# A minibinder along the strand edge of a chitinase

The starting design is a 64-residue minibinder set against a chitinase from Gammaproteobacteria.

Target sequence: MLKLNALQLAISVGIAAASGAAYADSSKMVNPEAGVVVGYWHNWCDGAGYKGGNAPCVTLEEVDPMYNVVNVSFMKVFDVAEGRIPTFRLDPAIGLSEQQFIDQIGELNKQGRSVLIALGGADAHVELKAGDERAFADEIIRVTDRYGFDGLDIDLEQAAVTAADNQTVIPAALRMVKDHYQAQGKNFLT

Starting binder: MIEITIDGRTFIIDPDKSSSSNFVRVKVKIRPGSKVRVSRVDDDGNRVRVKYVERDGFLHVSII

This is the structural model for those sequences.
């Protein structure tokens, strides 16, 4: 008569990493022989799809495993009337709850894949001003902690690239963010 | 299918399983002087157009 005791003894190894901090490091890329392959995941599916047809909604779990870095598009200013600090909002059209989205990021991390929030995109309206450094750093930290992002990628275009204060405020804010996570023993990717 | 060869190593991107929507935008880390080949073939085996550029240590590939 075999008991489940033998199987319970096998679990003494302990699976301690179930709720680990977001630990993303480019040196841990899946299939390093292929190099770093970054794919952009679009937080929309509004009919502006491939070749101008209906866009299929793609979830994070459906992103091809070849992409060892996934950039979530985008952190931006959704409504200038609400202020100039960029933020991230999961689009309801994707069909994921916030918890489902969080869980999918965690699953990609378990596969050794990094998930970054991307600042920018076309017409992102990012025009930060001197003095915005802390407020922007705080918002990056908030969305990172909320969703489990592993870092931030800059994908600014045209006018946002040339906005004078962006070139000083963004690096200063990112320094604050990196210092914040380093104090917790975490590596915030950029 | 998009086939990318960098310095003799080949990997395949399936645009139907890519990150999303109207443009597959990817970047692949490369070294100065890397030998790069990019091609795209449709389901019938015909070559189709793909755009790519080398910038800032990456190969940037966009599907039109």
């Amino acid at each position: 008569m075999l008991k489940l005791n033998a199987l319970q003894l096998a679990i003494s190894v302990g699976i301690a990493a179930a709720s680990g901090a977001a630990y993303a490091d480019s040196s841990k890329m899946v299939n390093p022989e292929a190099g770093v392959v970054v794919g952009y995941w679009h937080n929309w599916c509004d009919g502006a799809g491939y070749k101008g047809g209906n866009a299929p909604c793609v979830t994070l779990e459906e992103v091809d495993p070849m992409y060892n870095v996934v950039n979530v598009s985008f952190m931006k200013v959704f409504d200038v009337a609400e202020g100039r600090i960029p933020t991230f909002r999961l689009d309801p059209a994707i069909g994921l709850s916030e918890q489902q989205f969080i869980d999918q990021i965690g699953e990609l991390n378990k596969q050794g894949r990094s998930v970054l929030i991307a600042l920018g995109g076309a017409d992102a309206h990012v025009e930060l001003k001197a003095g915005d450094e802390r407020a922007f750093a705080d918002e990056i930290i908030r969305v990172t902690d909320r969703y489990g992002f592993d870092g931030l990628d800059i994908d600014l275009e045209q006018a946002a690239v040339t906005a004078a204060d962006n070139q000083t405020v963004i690096p200063a804010a990112l320094r604050m963010v990196k210092d914040h996570y380093q104090a917790q023993g975490k590596n915030f990717l950029t | 299918m998009i086939e990318i060869t960098i310095d003799g190593r080949t990997f395949i991107i399936d645009p139907d399983k890519s990150s999303s929507s109207n443009f597959v935008r990817v970047k692949v880390k490369i070294r100065p002087g890397s030998k790069v080949r990019v091609s795209r073939v449709d389901d019938d085996g015909n070559r189709v157009r793909v755009k790519y550029v080398e910038r800032d240590g990456f190969l940037h590939v966009s599907i039109i």

The binder's third strand pairs with a target strand, with backbone hydrogen bonds from binder Arg25, Lys27 and Lys29 to target Tyr40, Val38 and Val36, respectively. Arg25 also forms salt bridges with the target's Asp155 and Glu157, and Lys27 with its Asp153. Binder Phe11, Val26 and Val28 cover a hydrophobic patch of target Val37, Met66 and Tyr67, while the binder's C-terminus meets target Tyr50.

All structures and effects on binding described here come from a structure prediction model, and none from a laboratory measurement. Each round makes one or more swaps in the reference, meaning the best binder so far, and is compared with it.

## The loop leading into the third strand

Round 1 puts glycine in place of Ser19 and serine in place of Arg40. The pair is predicted to weaken binding, and both are dropped. Ser19 only grazes target Val58, Val63 and Tyr67, and binder Arg40 has no lasting contact, yet the variant cannot be placed reliably. Glycine may loosen the loop, but the two effects cannot be separated.

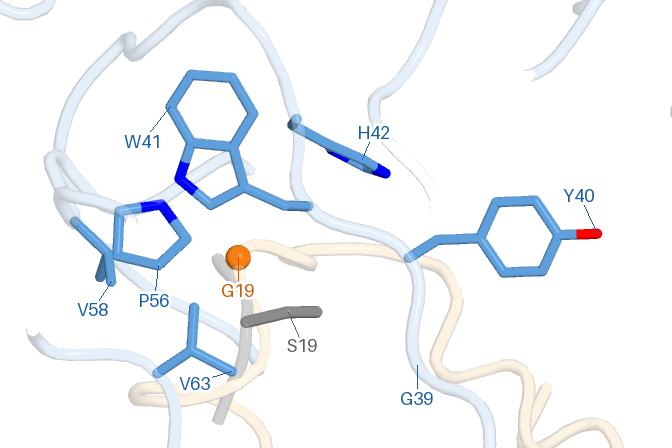
Glycine in place of Ser19, with the old side chain gray, the new residue orange and target residues, including Val58 and Val63, blue. Only one of the repeated predictions is pictured each time, with dashes for its possible hydrogen bonds; some don't hold up in repeat predictions, and the text doesn't count them.

Round 2 brings arginine in place of Ser18 and histidine in place of Val24. Predicted binding strengthens, and this becomes the reference. Where serine brushed target Val58, arginine forms a salt bridge with target Glu62 and a hydrogen bond to the backbone of target Cys57. Histidine rests against and hydrogen-bonds to target His42, where valine had no steady partner. Binder Lys17 and Ser19 also engage target Asp64, though binder Ile64 loses its bond to target Tyr50. Either swap could be contributing.

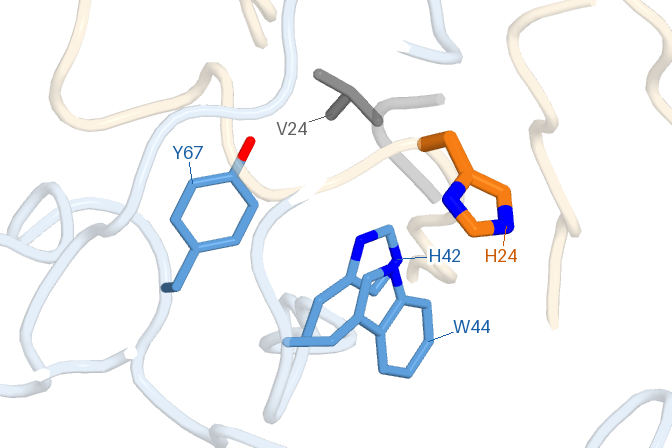
Histidine in place of Val24, with target His42, Trp44 and Tyr67.

Round 3 tries glutamine in place of Arg18, which is predicted to weaken binding. The salt bridge and backbone hydrogen bond give way to glancing contact with target Val58 and Tyr67, and the binder shifts. Arginine stays, its reach and positive charge apparently useful beside the target's Glu62.

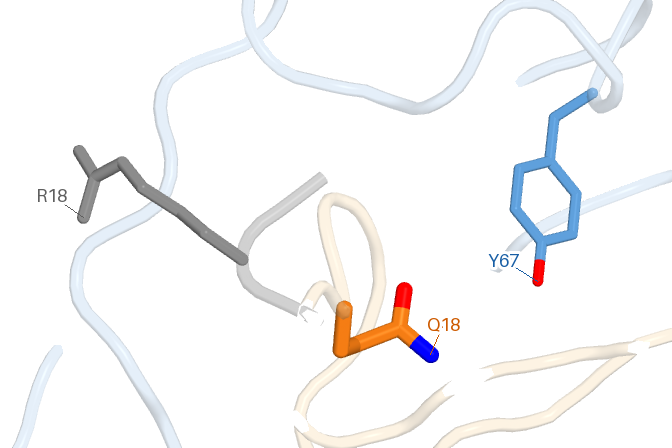
Glutamine in place of Arg18 near target Tyr67, with the old binder overlaid on the new pose.

## The paired strand and its surroundings

With valine in place of Lys27 in round 4, predicted binding weakens sharply. Besides pairing through its backbone, the lysine lies along target Val38 and Tyr40, hydrogen-bonds to that tyrosine and reaches target Asp153. The variant has no dependable placement and is discarded. Valine suits strands, but is too short and nonpolar to make those polar contacts.

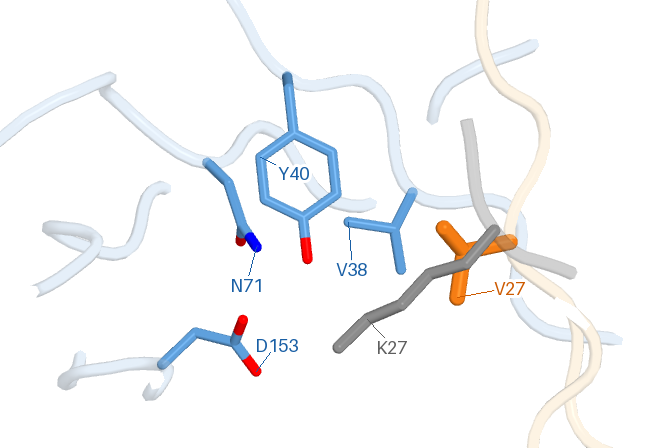
Valine in place of Lys27, overlaid on the earlier pose, with target Val38, Tyr40 and Asp153.

Round 5 sets valine in place of Phe58, in the binder's sixth strand. The model predicts weaker binding, so phenylalanine remains. Its faint contact with target Val38 disappears, and binder Pro15 and Val48 come off target Tyr50. The ring may support the binder's own shape, since its direct contact explains little.

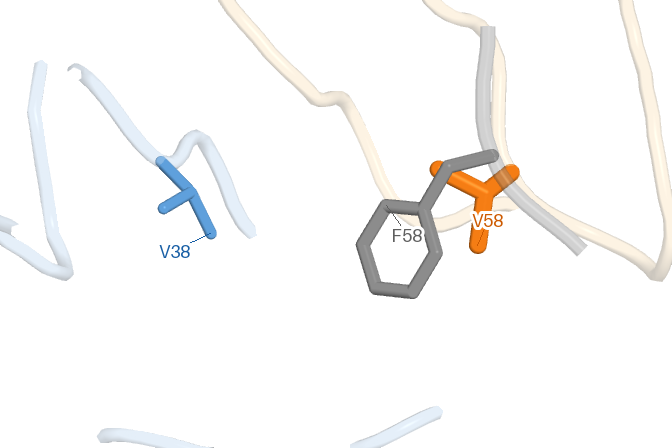
Valine in place of Phe58, with target Val38.

In round 6, tyrosine in place of Lys17 is predicted to weaken binding greatly, and is rejected. The loop lysine forms a salt bridge with target Asp64, which a neutral ring cannot reproduce, and the variant finds no reliable position. Lost charge and added bulk are both plausible causes.

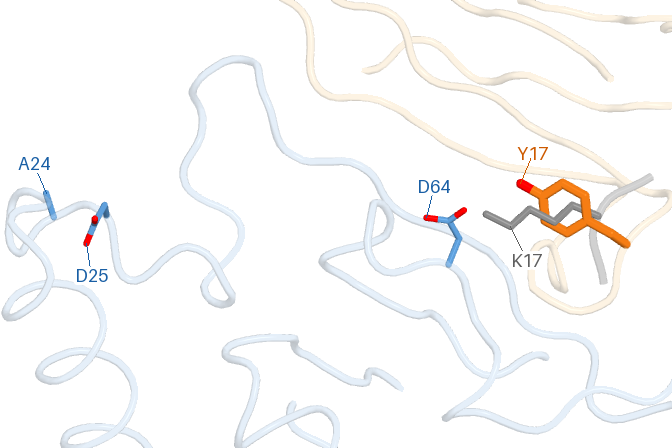
Tyrosine in place of Lys17, with target Ala24, Asp25 and Asp64.

Round 7 puts glycine in place of Lys27. Binding is predicted to weaken, though less than with valine. Backbone pairing with target Val38 survives, but the side-chain contacts with target Val38, Tyr40 and Asp153 vanish, and new backbone bonds from binder Asn22 and His24 do not compensate. Lysine stays, as both replacements suggest that its side chain matters.

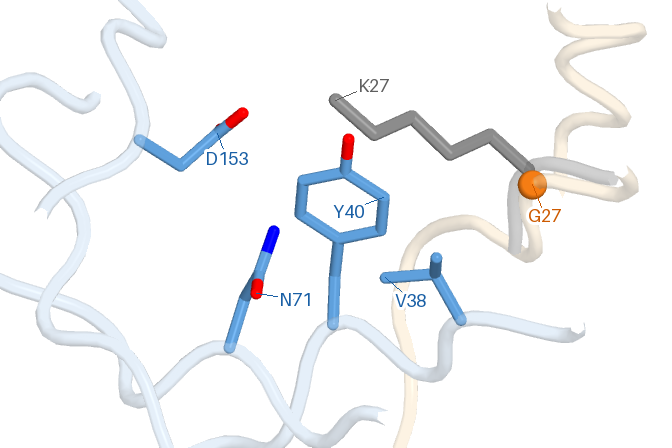
Glycine in place of Lys27, with target Val38, Tyr40 and Asp153.

## The loop beside the target's Asp64 and Tyr67

Round 8 introduces glutamate in place of Ser19, and weaker binding is predicted. Serine nestles against target Asp64 and shares a backbone hydrogen bond with it, whereas glutamate only skims target Glu62, Val63 and Asp64. A longer, negative side chain probably fits poorly beside two acids, and serine is retained.

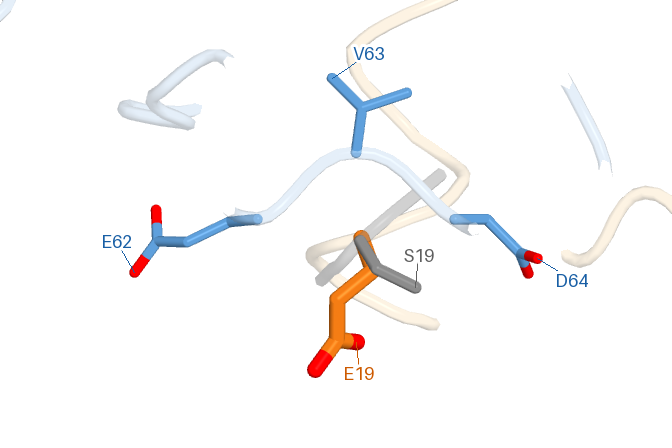
Glutamate in place of Ser19, with target Glu62, Val63 and Asp64.

Tyrosine in place of Phe23, in round 9, is predicted to weaken binding and is not kept. Phenylalanine sits among target Gly39, Tyr40, Trp41, Val63 and Tyr67. Tyrosine lies against target His42 instead, and the binder moves. The largely hydrophobic pocket seems to have no room or partner for the added hydroxyl.

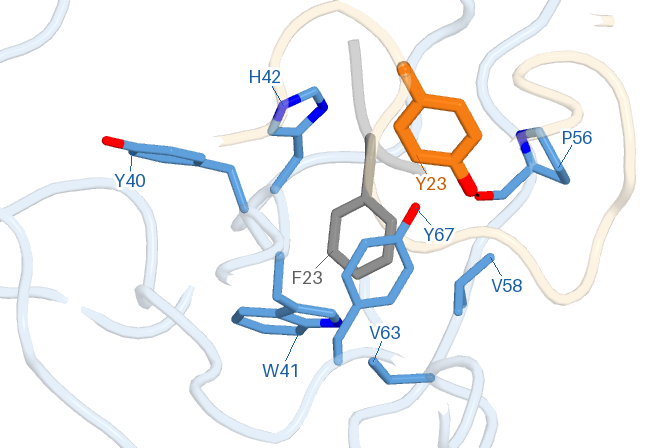
Tyrosine in place of Phe23, with target Tyr40, Trp41, His42, Val63 and Tyr67.

Round 10 tries isoleucine in place of Phe23. This is predicted to strengthen binding and becomes the reference. Isoleucine touches the same pocket residues, while binder Arg18 settles against target Val58 and binder Asn22 against target Trp41 and Pro56, at the cost of some other contacts. A smaller nonpolar side chain may let the loop seat better.

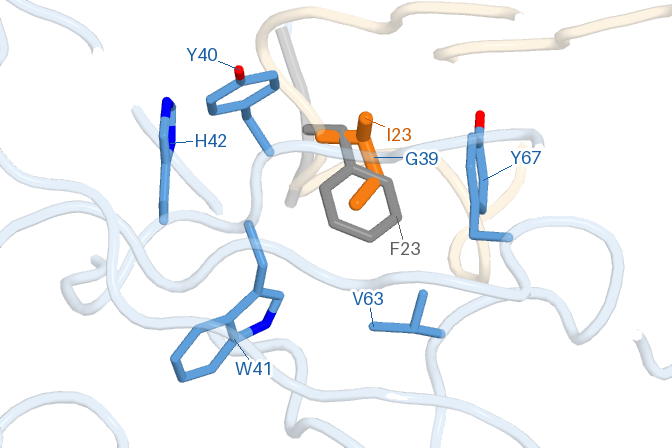
Isoleucine in place of Phe23, with target Gly39, Tyr40, Trp41, Val63 and Tyr67.

Round 11 combines valine in place of Arg9 with lysine in place of Ser19. Predicted binding is much weaker, and neither is kept. The binder's second strand loses Arg9's light touch on target Glu33, Ala34 and Gly35. The new lysine leaves target Asp64 and merely brushes target Pro56, and the shifted binder loses Arg18's contacts. The blame cannot be assigned to one swap.

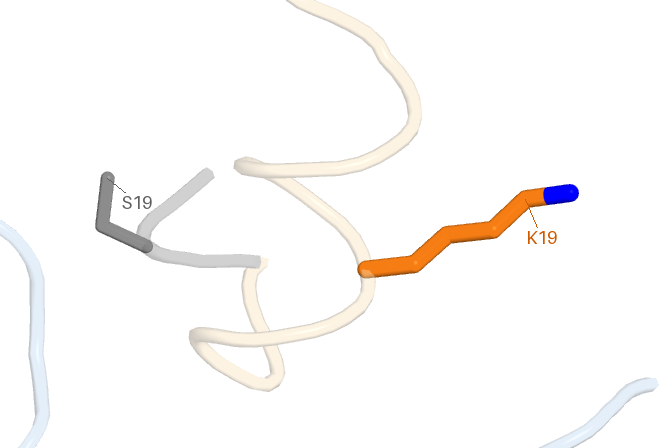
Lysine in place of Ser19, with the old binder overlaid on the new pose and no target residue near enough to draw.

## The strand's far end and the central loop

In round 12, isoleucine in place of Val28 is predicted to strengthen binding, giving a new reference. Both residues lie against target Val37, and the extra carbon may fill that hydrophobic contact more fully. Binder Arg9 also gains a hydrogen bond to the backbone of target Ala34.

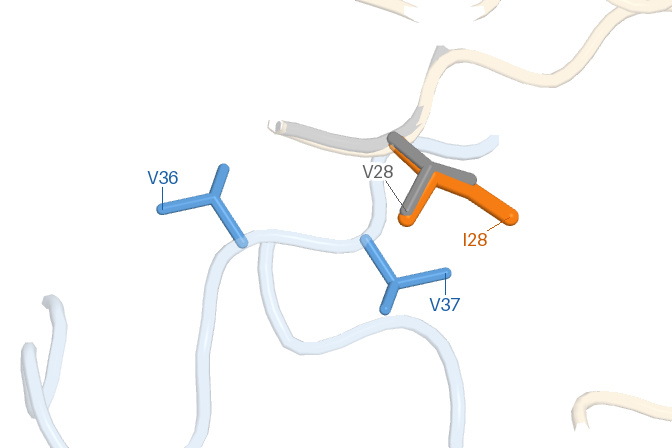
Isoleucine in place of Val28, with target Val36 and Val37.

Round 13 puts glutamine in place of Asn22, for a large predicted weakening of binding. The loop asparagine hydrogen-bonds to the backbone of target His42 and Pro56. Glutamine keeps His42 and reaches the backbone of target Trp44 and Val58, but binder Arg9 and Arg18 lose their bonds to the target's backbone, and binder His24 leaves target Tyr50. The extra length may push neighbors out of position, so asparagine stays.

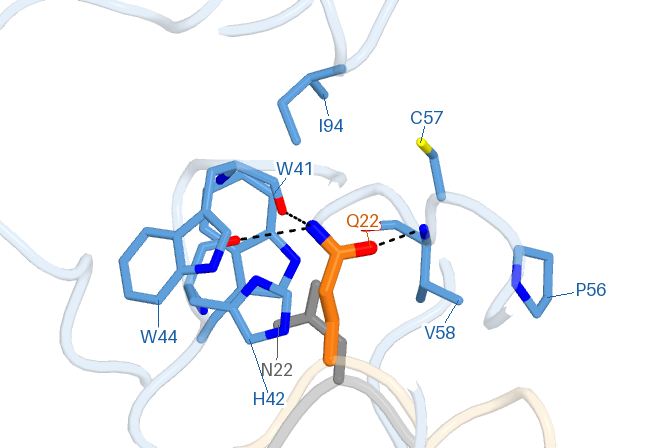
Glutamine in place of Asn22, with target His42, Trp44, Pro56 and Val58.

Alanine in place of Arg9 follows in round 14 and is predicted to weaken binding. It cannot make the hydrogen bond to target Ala34 and has no lasting contact of its own. Arginine remains, and its long polar side chain appears to help secure this edge.

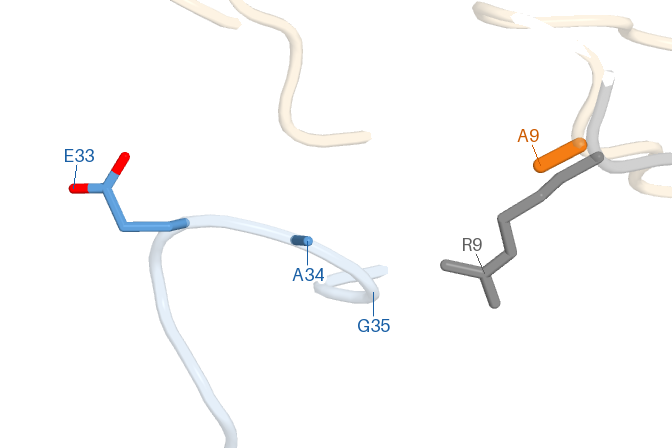
Alanine in place of Arg9, with target Glu33, Ala34 and Gly35.

Round 15, with alanine in place of Ser21, leaves predicted binding essentially unchanged. This loop serine grazes target Tyr50, Pro56 and Val58, while alanine rests more firmly on Pro56. The hydroxyl seems dispensable, but with no clear gain the reference stands.

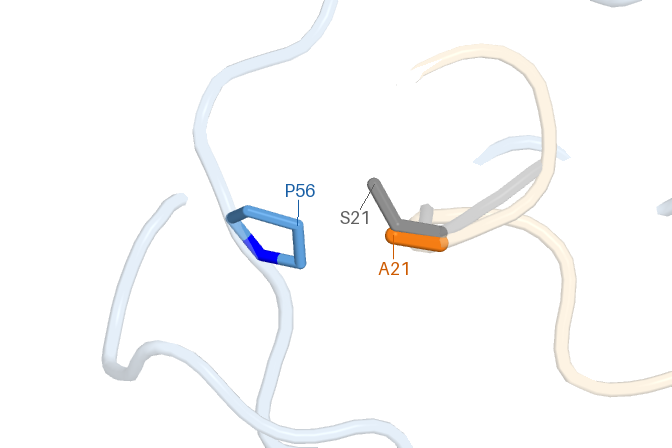
Alanine in place of Ser21 near target Pro56, with the old binder overlaid on the new pose.

Round 16 sets isoleucine in place of Lys29. Binding is predicted to weaken markedly, and lysine stays. The backbone bond to target Val36 persists, but the side chain leans on target Val38 instead of Val36. The binder shifts, losing contacts with target Ala34 and Tyr50. A branched side chain may fit this end of the strand less well than a flexible one.

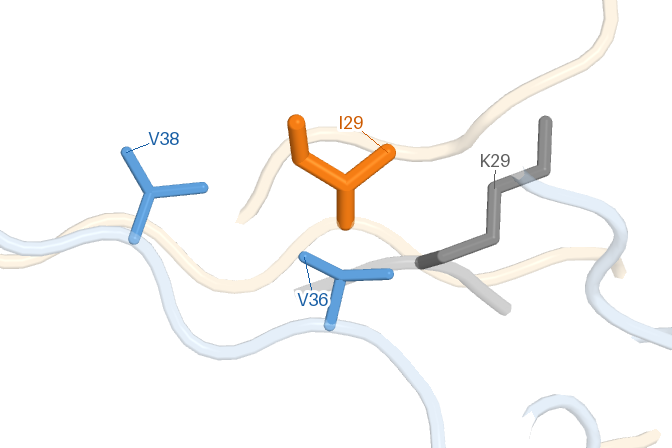
Isoleucine in place of Lys29 near target Val36 and Val38, with the old binder overlaid on the new pose.

With histidine in place of Ser19 in round 17, the model predicts far weaker binding, and the swap is dropped. Histidine keeps serine's contacts with target Asp64 and adds a hydrogen bond to it, while salt bridges appear elsewhere. The contacts do not explain this result.

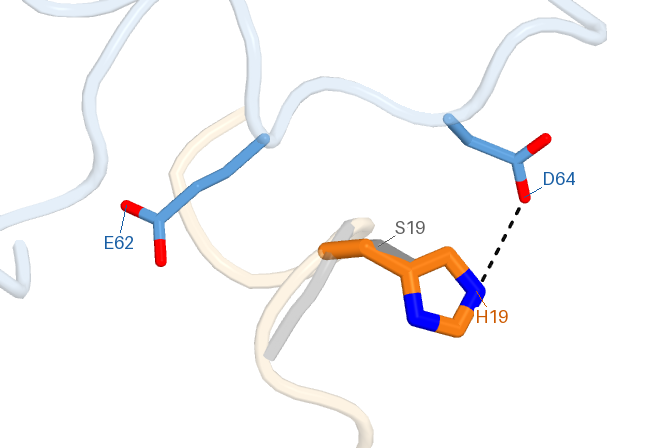
Histidine in place of Ser19, with target Glu62 and Asp64.

## The whole interface

The best design is the round 12 reference, carrying Arg18, Ile23, His24 and Ile28. It is predicted to bind far more strongly than the start, with a confidently modelled interface.

Final binder: MIEITIDGRTFIIDPDKRSSSNIHRVKIKIRPGSKVRVSRVDDDGNRVRVKYVERDGFLHVSII

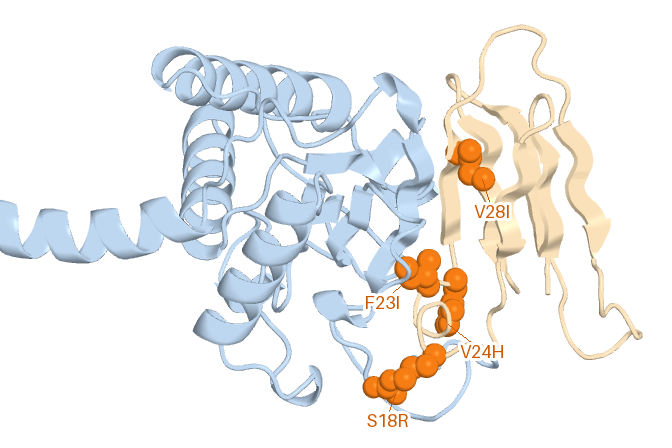
The final complex, with the target pale blue, the binder pale orange and side chains that differ from the start as orange spheres.

The predictions favor a binder that pairs Arg25, Lys27 and Lys29 with the target strand from Val36 to Tyr40. Long, positive side chains suit the target's acids, with binder Arg18 at Glu62, Arg25 at Asp155 and Lys27 at Asp153. Nonpolar residues suit its hydrophobic surface, with binder Ile23 in the pocket by Val63 and Tyr67, and Phe11 and Ile28 over Val37. Binder Asn22 and His24 meet target His42, Ser19 fits against target Asp64, and Arg9 reaches the backbone of target Ala34.

The predictions argue against branched replacements for binder Lys27 or Lys29, tyrosine at 17 or 23, a longer side chain at 19 or 22, and trimming Arg9, Arg18, Lys27 or Phe58. New hydrogen bonds alone do not ensure stronger predicted binding, as glutamine at 22 and histidine at 19 show.